User: The target is a toxin from a Gammaproteobacteria bacterium.

Target sequence: MPSYRLSPEAKKELLTIHAHTQYKWGIQQAQKYIDALEKKCEQLARSPHIGRERPEIKTGYRSITEGKHVIFYRVGDSGIEILRVLHGRMDIEHRMEQL

Starting nanobody, numbered sequentially along the chain: DVQLVESGGGLVQAGGSLGLSCAASGTIFNIVAMGWYRQAPGKQREMVATSLLGKFKDYADSAKGRFTISRDNAKNTVYLQMNSLKPEDTAVYYCNYIERIGIGEYEDYWGQGTQVTVSS

Modelled complex:
């Protein structure tokens, strides 16, 4: 069964997203948003090609939007690796250079 | 003072199944992660399965397709269902909880471990 794994950076970003969403809109909205992000990651593991190729960042990188965030990932042997989960209004090129 | 207590370990034949559980003896408020780790004799402790924010699940390659992590939010209990057990799964299994105690501040809790032995 195809699966995803999270990079250390993506884990930290998800924790931050959860904390920020909880602060602004409460725990129910934070959980709902995290659920949506996770379901998107499951979808990507089953169908990795649905995300946009991002060769301008690095060959093999792909991305897809969920809500206010962009999920960056790459395809591996038995699934995908979730590399970053960044807010869509961030300077993505600058943030990905620090990857 | 919080203690994590694992249960469900024991002796099982290869191909068998065991269910582990881990409960806290006190209150942990903002649990953001729960997980299972194992340590075989002479080896370092390794991740088996984790659940981040009650939803994102991560499994070691050796566990994928055979092990399932789950959580009872009402009881703050984490479970590990282990199927198709192999002798190489023999280890002491530890649960781990991570609490958010402040902005960017987290605290780890570890159980004492439960022995799982898989005979060939």
């Amino acid at each position: 069964m195809p699966s995803y794994r999270l990079s250390p950076e993506a884990k930290k970003e998800l924790l931050t997203i959860h904390a920020h969403t909880q602060y602004k809109w409460g725990i129910q909205q934070a959980q709902k948003y995290i659920d949506a992000l996770e379901k998107k990651c499951e979808q990507l593991a089953r169908s990795p090609h649905i995300g946009r190729e991002r060769p301008e960042i690095k060959t093999g990188y792909r991305s897809i939007t969920e809500g206010k965030h962009v999920i960056f990932y790459r395809v591996g042997d038995s699934g995908i690796e979730i590399l970053r989960v960044l807010h869509g209004r961030m300077d993505i090129e600058h943030r990905m250079e620090q990857l | 003072d919080v203690q994590l207590v694992e249960s469900g370990g024991g002796l099982v034949q290869a191909g068998g199944s065991l269910g582990l559980s881990c409960a806290a003896s006190g209150t942990i408020f903002n649990i953001v992660a729960m997980g299972w780790y194992r340590q075989a004799p002479g080896k370092q402790r390794e991740m088996v399965a984790t659940s981040l924010l009650g939803k994102f699940k991560d499994y070691a390659d050796s566990a994928k397709g055979r092990f399932t992590i789950s959580r009872d939010n009402a009881k703050n209990t984490v479970y590990l269902q282990m199927n198709s057990l192999k002798p190489e799964d023999t280890a002491v299994y530890y649960c781990n909880y991570i609490e958010r105690i402040g902005i960017g501040e987290y605290e780890d809790y570890w159980g004492q471990g439960t022995q799982v032995t898989v005979s060939s």

Reply: Every structure and every change in binding discussed here is computed by a model, not measured.

User: What does N30Q/E107K do to the nanobody? Neither Asn30 in CDR1 nor Glu107 in CDR3 has a steady target contact.

Reply: Computed binding goes up, making this mutant the current lead. Gln30 hydrogen-bonds to target Gln22, perhaps thanks to its longer reach, and binder Phe56 adds a contact with target Cys41. Lys107 makes no lasting contact, but the two substitutions come together, so neither can take sole credit.

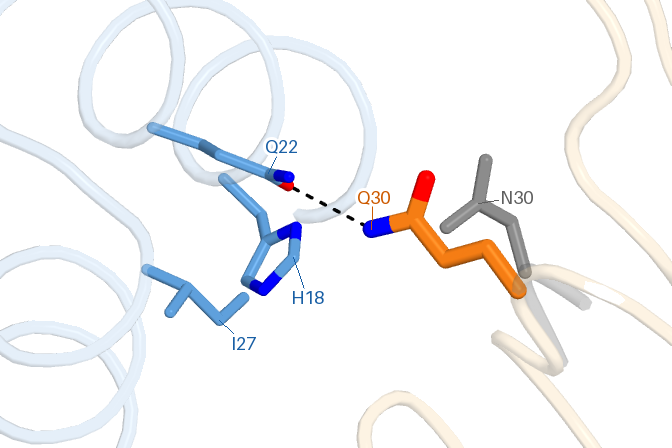
Close-up of N30Q near target His18, Gln22 and Ile27, with the old side chain gray, the new one orange and target residues blue. These views use one predicted model apiece and draw its polar contacts as dashes; the text follows the consensus of the predictions, so the two can differ.

User: Leu53 in CDR2 rests against the target's helical residues Leu14, Leu15, His18 and Ile34. What about L53Y?

Reply: Predicted affinity falls sharply, and no reliable binding pose emerges. A rigid aromatic ring probably fits poorly in the space leucine fills.

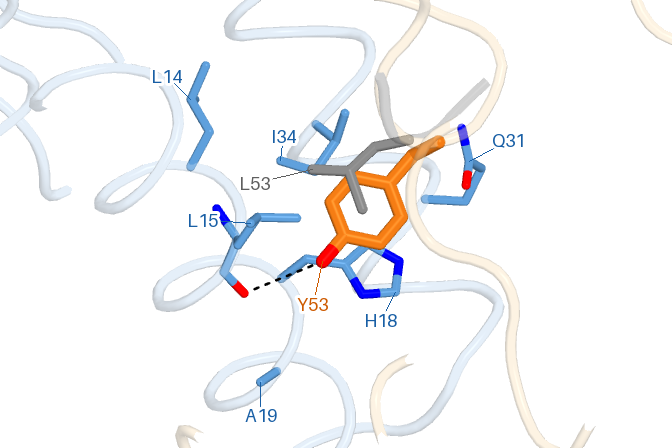
L53Y beside target Leu14, Leu15, His18 and Ile34.

User: And F56L/K57S? In CDR2, Phe56 sits among target Tyr4, Leu6, Leu14, Ile34, Leu37, Glu38 and Cys41, while the Lys57 backbone hydrogen-bonds to Tyr4.

Reply: This mutant is predicted to bind far worse, with no dependable placement. Leucine may underfill that largely hydrophobic pocket, though Ser57 could also contribute.

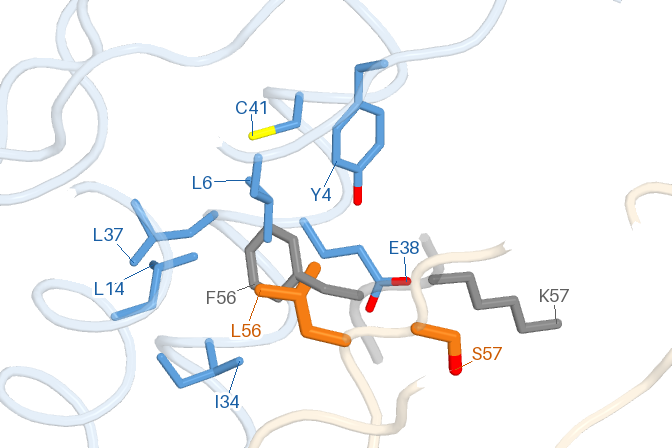
F56L/K57S with target Tyr4, Leu6, Leu14, Ile34 and Leu37.

User: How does L53E fare, replacing the leucine that touches target Leu14, Leu15, His18 and Ile34?

Reply: Computed binding goes down steeply, and the pose is uncertain. Burying a carboxylate among mostly nonpolar side chains is likely costly.

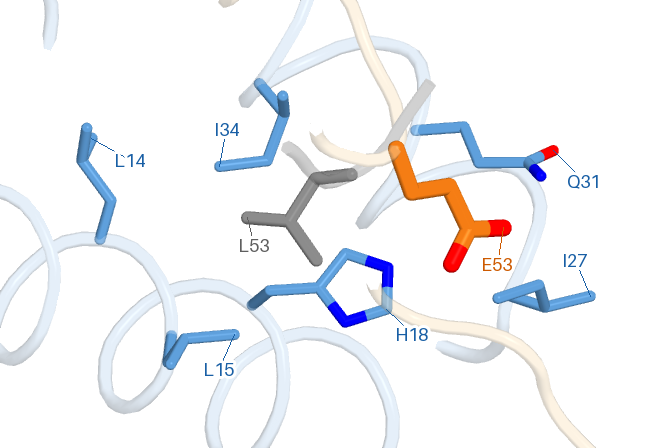
L53E laid onto the earlier design's pose, near target Leu14, Leu15, His18 and Ile34.

User: L53Y/F56M changes both the leucine by target Leu15 and the phenylalanine in the Tyr4 pocket. What happens?

Reply: Predicted affinity falls a long way. The nanobody adopts a different pose, where Tyr53 lies against target Lys12 and Glu13 and makes a backbone hydrogen bond to Thr16, which Met56 only grazes. Changing both hydrophobic anchors seems to undo the original fit.

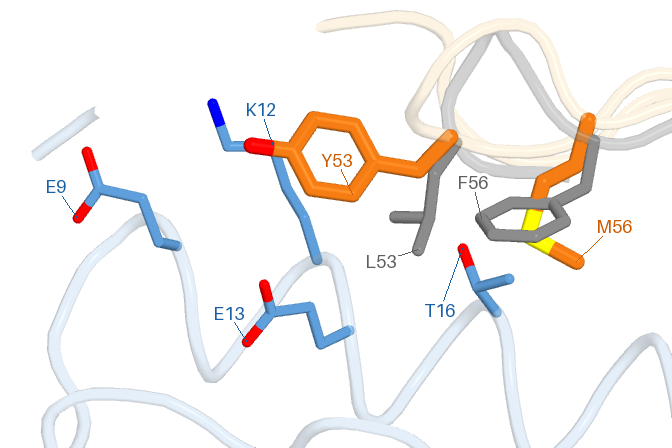
L53Y/F56M near target Lys12, Glu13 and Thr16, with the old binder laid onto the new pose.

User: Val32 in CDR1 contacts target Leu15. What does V32Y do?

Reply: It is predicted to bind much worse. Tyr32 keeps Leu15, reaches target His18 and hydrogen-bonds to Gln22, and binder Asp58 meets target Arg5. However, binder Gln30 loses its bond to Gln22, and binder Arg100 loses its bonds to His18 and the Leu15 backbone. The bulky ring appears to displace its neighbors' interactions.

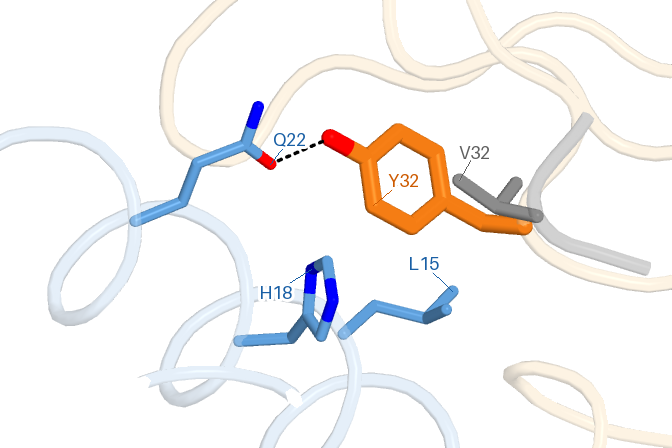
V32Y next to target Leu15, His18 and Gln22.

User: What about R100Q? This CDR3 arginine hydrogen-bonds to target His18 and the Leu15 backbone, and leans on Ala19.

Reply: Computed binding is essentially unchanged, so the current lead keeps Arg100. Gln100 just brushes target His18, Ala19 and Gln22, while binder Asp61 gains a salt bridge to target Arg5. Either the arginine's bonds matter little or the new bridge compensates.

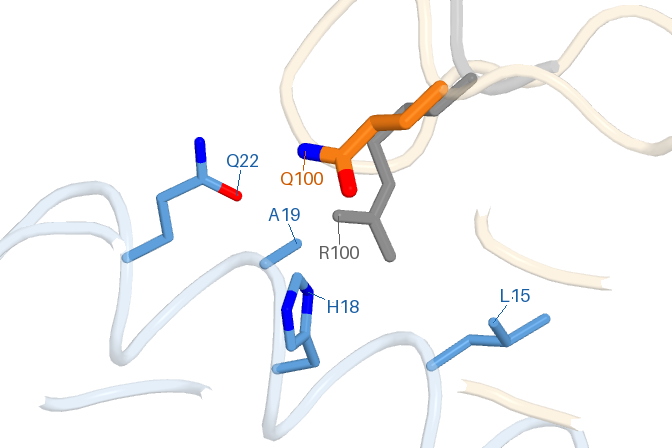
R100Q with target Leu15, His18, Ala19 and Gln22.

User: And F56L alone, in the pocket lined by target Tyr4, Leu6, Ile34 and their neighbors?

Reply: Predicted affinity falls heavily, leaving no trustworthy pose. This substitution is thus harmful even without K57S. Hydrophobicity alone seems insufficient here: the pocket probably needs the ring's size and flat shape.

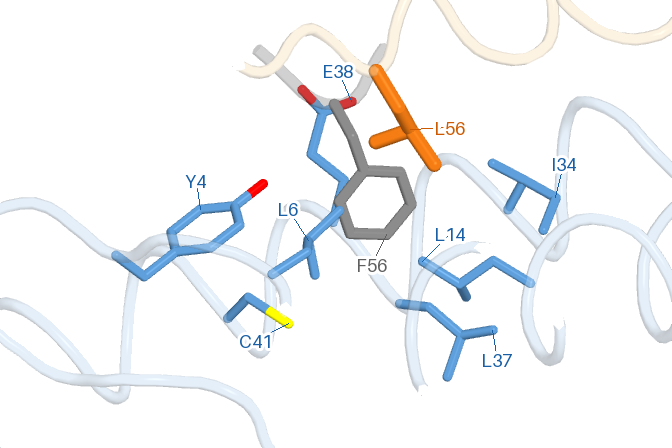
F56L among target Tyr4, Leu6, Leu14, Ile34 and Leu37.

User: Lys55 in CDR2 lies against target Asp35 and Glu38, and Lys57 bonds to Tyr4 through its backbone. How does K55W/K57Y do?

Reply: Computed binding goes down a great deal. Trp55 touches target Ile34, Asp35 and Glu38, but Tyr57 has no stable contact. Binder Phe56 also loses target Cys41, and binder Arg100 its bond to the Leu15 backbone. Removing positive charge beside two acids and losing the Tyr4 bond could both matter.

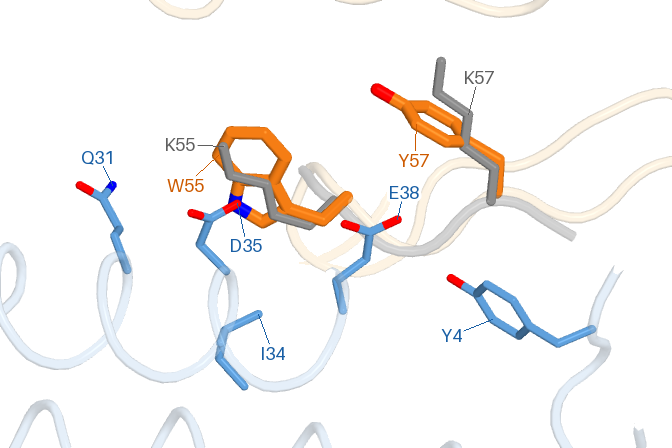
K55W/K57Y near target Tyr4, Ile34, Asp35 and Glu38.

User: Leu52 in CDR2 touches target Lys11, Leu14 and Leu15. What comes of L52W?

Reply: The mutant is predicted to bind better and becomes the current lead. Trp52 keeps Lys11 and Leu15 but gives up Leu14. Binder Asp58 now forms a salt bridge with target Arg5, nestles against Leu6 and hydrogen-bonds to its backbone. The broad indole may settle CDR2 more favorably against that strand.

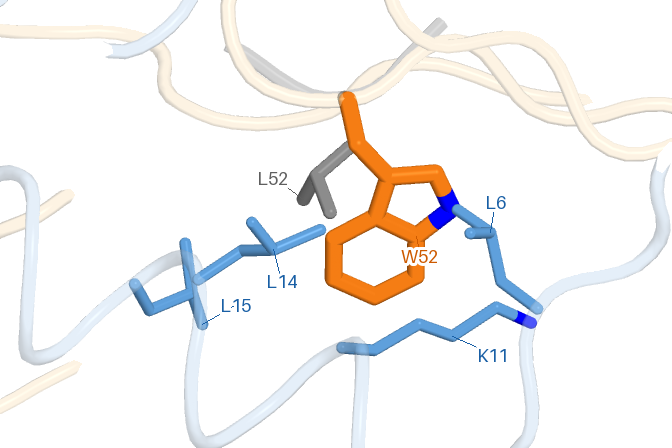
L52W beside target Leu6, Lys11, Leu14 and Leu15.

User: What about F56G/Y106L? Phe56 fills the pocket by target Tyr4, and Tyr106 in CDR3 contacts target Leu15.

Reply: Predicted affinity falls drastically, and no convincing pose remains. Glycine would leave the pocket empty, which is probably reason enough; the effect of Leu106 cannot be separated.

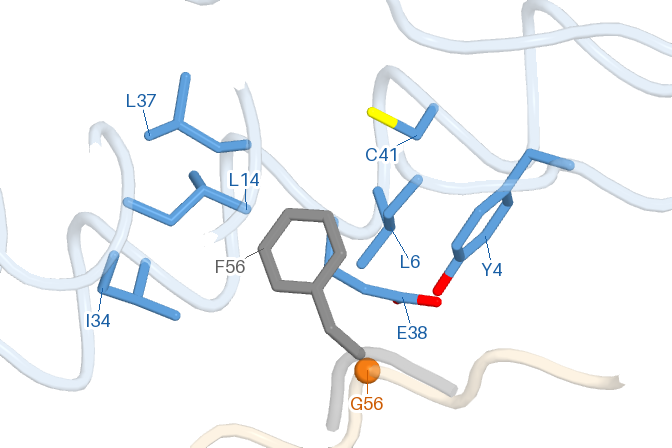
F56G laid onto the earlier design's pose, among target Tyr4, Leu6, Ile34 and Leu37.

User: And W52L/F56L/E99D? Trp52 covers target Lys11 and Leu15, Phe56 occupies its pocket, and Glu99 in CDR3 has no steady contact.

Reply: Computed binding goes far down. Leu52 regains target Leu14 and Asp99 stays uninvolved, but Leu56 reaches only target Tyr4 and Glu38. Binder Lys57 loses its bond to Tyr4, and binder Asp58 no longer packs against target Leu6 and Lys11. This fits an underfilled pocket loosening the loop, although reverting Trp52 probably costs something too.

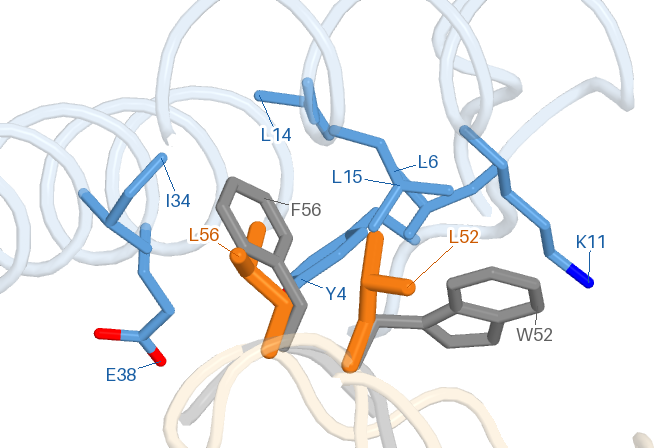
W52L and F56L with target Tyr4, Lys11, Leu14, Leu15 and Glu38.

User: How does L53M/E99D/I103Y fare? Leu53 touches target Leu14, Leu15, His18 and Ile34, with a backbone bond to Gln31. Glu99 and Ile103 in CDR3 have no lasting contacts.

Reply: Predicted affinity rises, and this is now the current lead. Met53 preserves all of leucine's contacts, Tyr103 settles onto target Ala19 and Tyr23, and Asp99 remains without a partner. Binder Asp61 loses a hydrogen bond to target Ser78. Flexible, nonpolar methionine plausibly fits where tyrosine and glutamate do not, and Tyr103 extends the interface, but their individual effects are unknown.

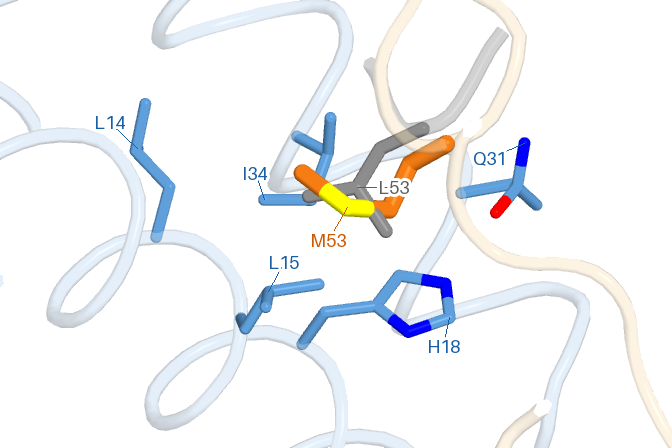
L53M with target Leu14, Leu15, His18, Gln31 and Ile34.

User: What does K57N/Y103F do? The Lys57 backbone bonds to target Tyr4, and Tyr103 rests on target Ala19 and Tyr23.

Reply: It is predicted to bind far worse, without a reliable pose. The earlier contacts do not explain this well, since asparagine retains a backbone and phenylalanine a ring. Either substitution could be responsible.

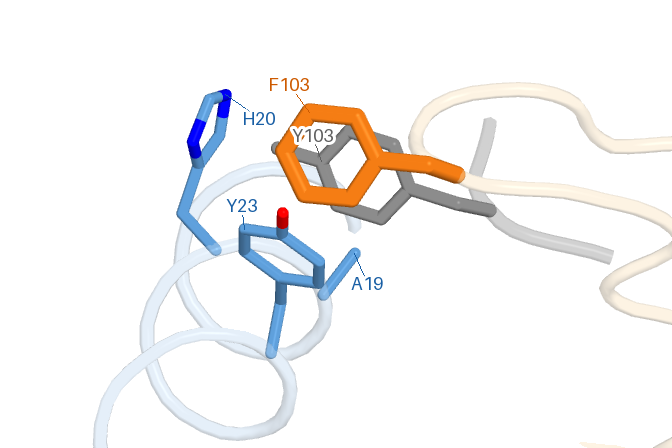
Y103F near target Ala19, His20 and Tyr23.

User: And F56K, replacing the ring that touches target Tyr4, Leu37, Glu38 and the rest of that pocket?

Reply: Computed binding goes down sharply, and the placement is uncertain. Even with Glu38 nearby, a charged, flexible chain seems a poor match for this greasy cavity.

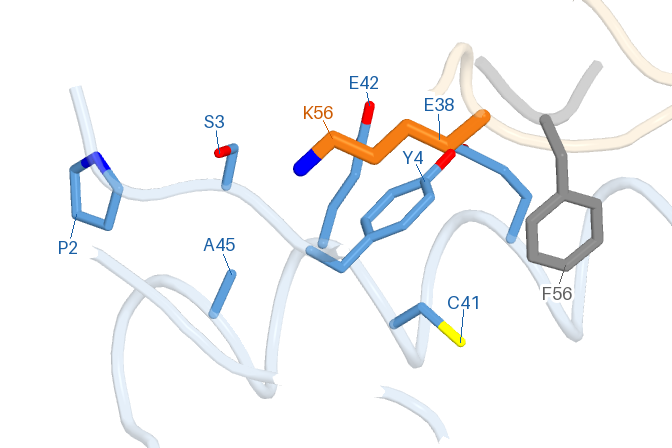
F56K laid onto the earlier design's pose, near target Tyr4, Glu38 and Cys41.

User: What about F56K/Y106F, changing that pocket's ring along with the tyrosine on target Leu15?

Reply: Predicted affinity falls far below the current lead's, again with no dependable pose. F56K does this alone, so the mutant says little about Phe106.

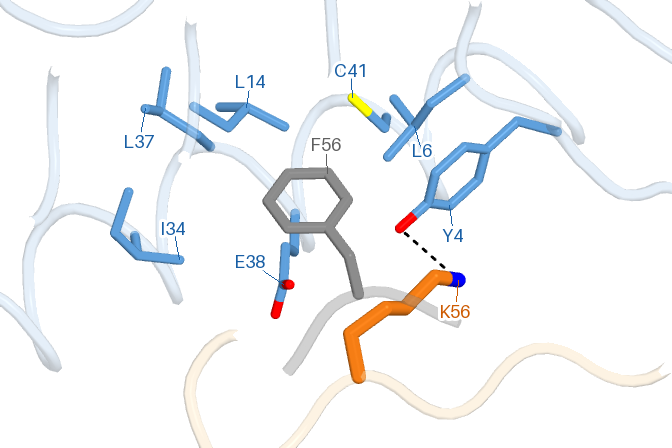
F56K with target Tyr4, Leu6, Leu14, Ile34 and Leu37.

User: Which design is best overall?

Reply: The one carrying N30Q/L52W/L53M/E99D/I103Y/E107K. It is predicted to bind far better than the starting nanobody, and its interface is modelled with confidence.

Final sequence: DVQLVESGGGLVQAGGSLGLSCAASGTIFQIVAMGWYRQAPGKQREMVATSWMGKFKDYADSAKGRFTISRDNAKNTVYLQMNSLKPEDTAVYYCNYIDRIGYGEYKDYWGQGTQVTVSS

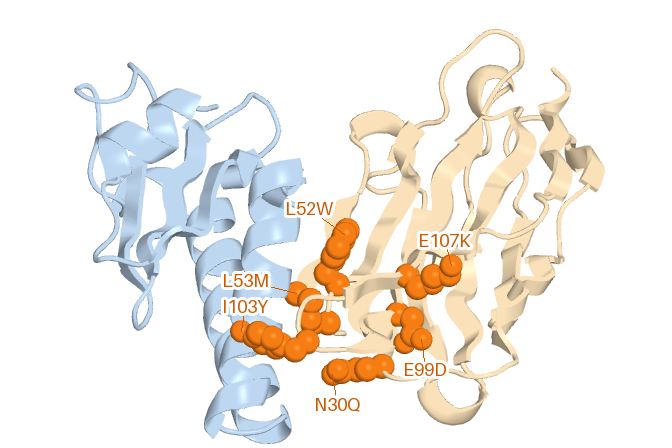
The whole final complex, with the target pale blue, the binder pale orange and side chains that differ from the start as orange spheres.

User: What does this target want from a binder?

Reply: The predictions favor a hydrophobic core built on CDR2. Binder position 56 wants phenylalanine between the target's Tyr4 strand and its helices; every mutant replacing it is predicted to bind far worse. Position 53 suits a nonpolar, non-aromatic chain such as leucine or methionine against target Leu14, Leu15, His18 and Ile34. Position 52 favors tryptophan over target Lys11 and Leu15.

Polar contacts surround that core. Binder Lys55 pairs with target Asp35, binder Asp58 with target Arg5 and Lys11, and binder Asp61 with Arg5. The backbones of binder Lys57 and Tyr59 bond to target Tyr4 and Arg5. Binder Gln30 and Tyr103 reach target Gln22 and Tyr23 respectively, though each arrives with other substitutions, and binder position 100 tolerates glutamine as well as arginine.

The predictions argue against shrinking or charging binder position 56, putting tyrosine or glutamate at 53, and crowding 32 with a large ring. They also suggest keeping Lys55 and Lys57, although those are only ever changed in combination.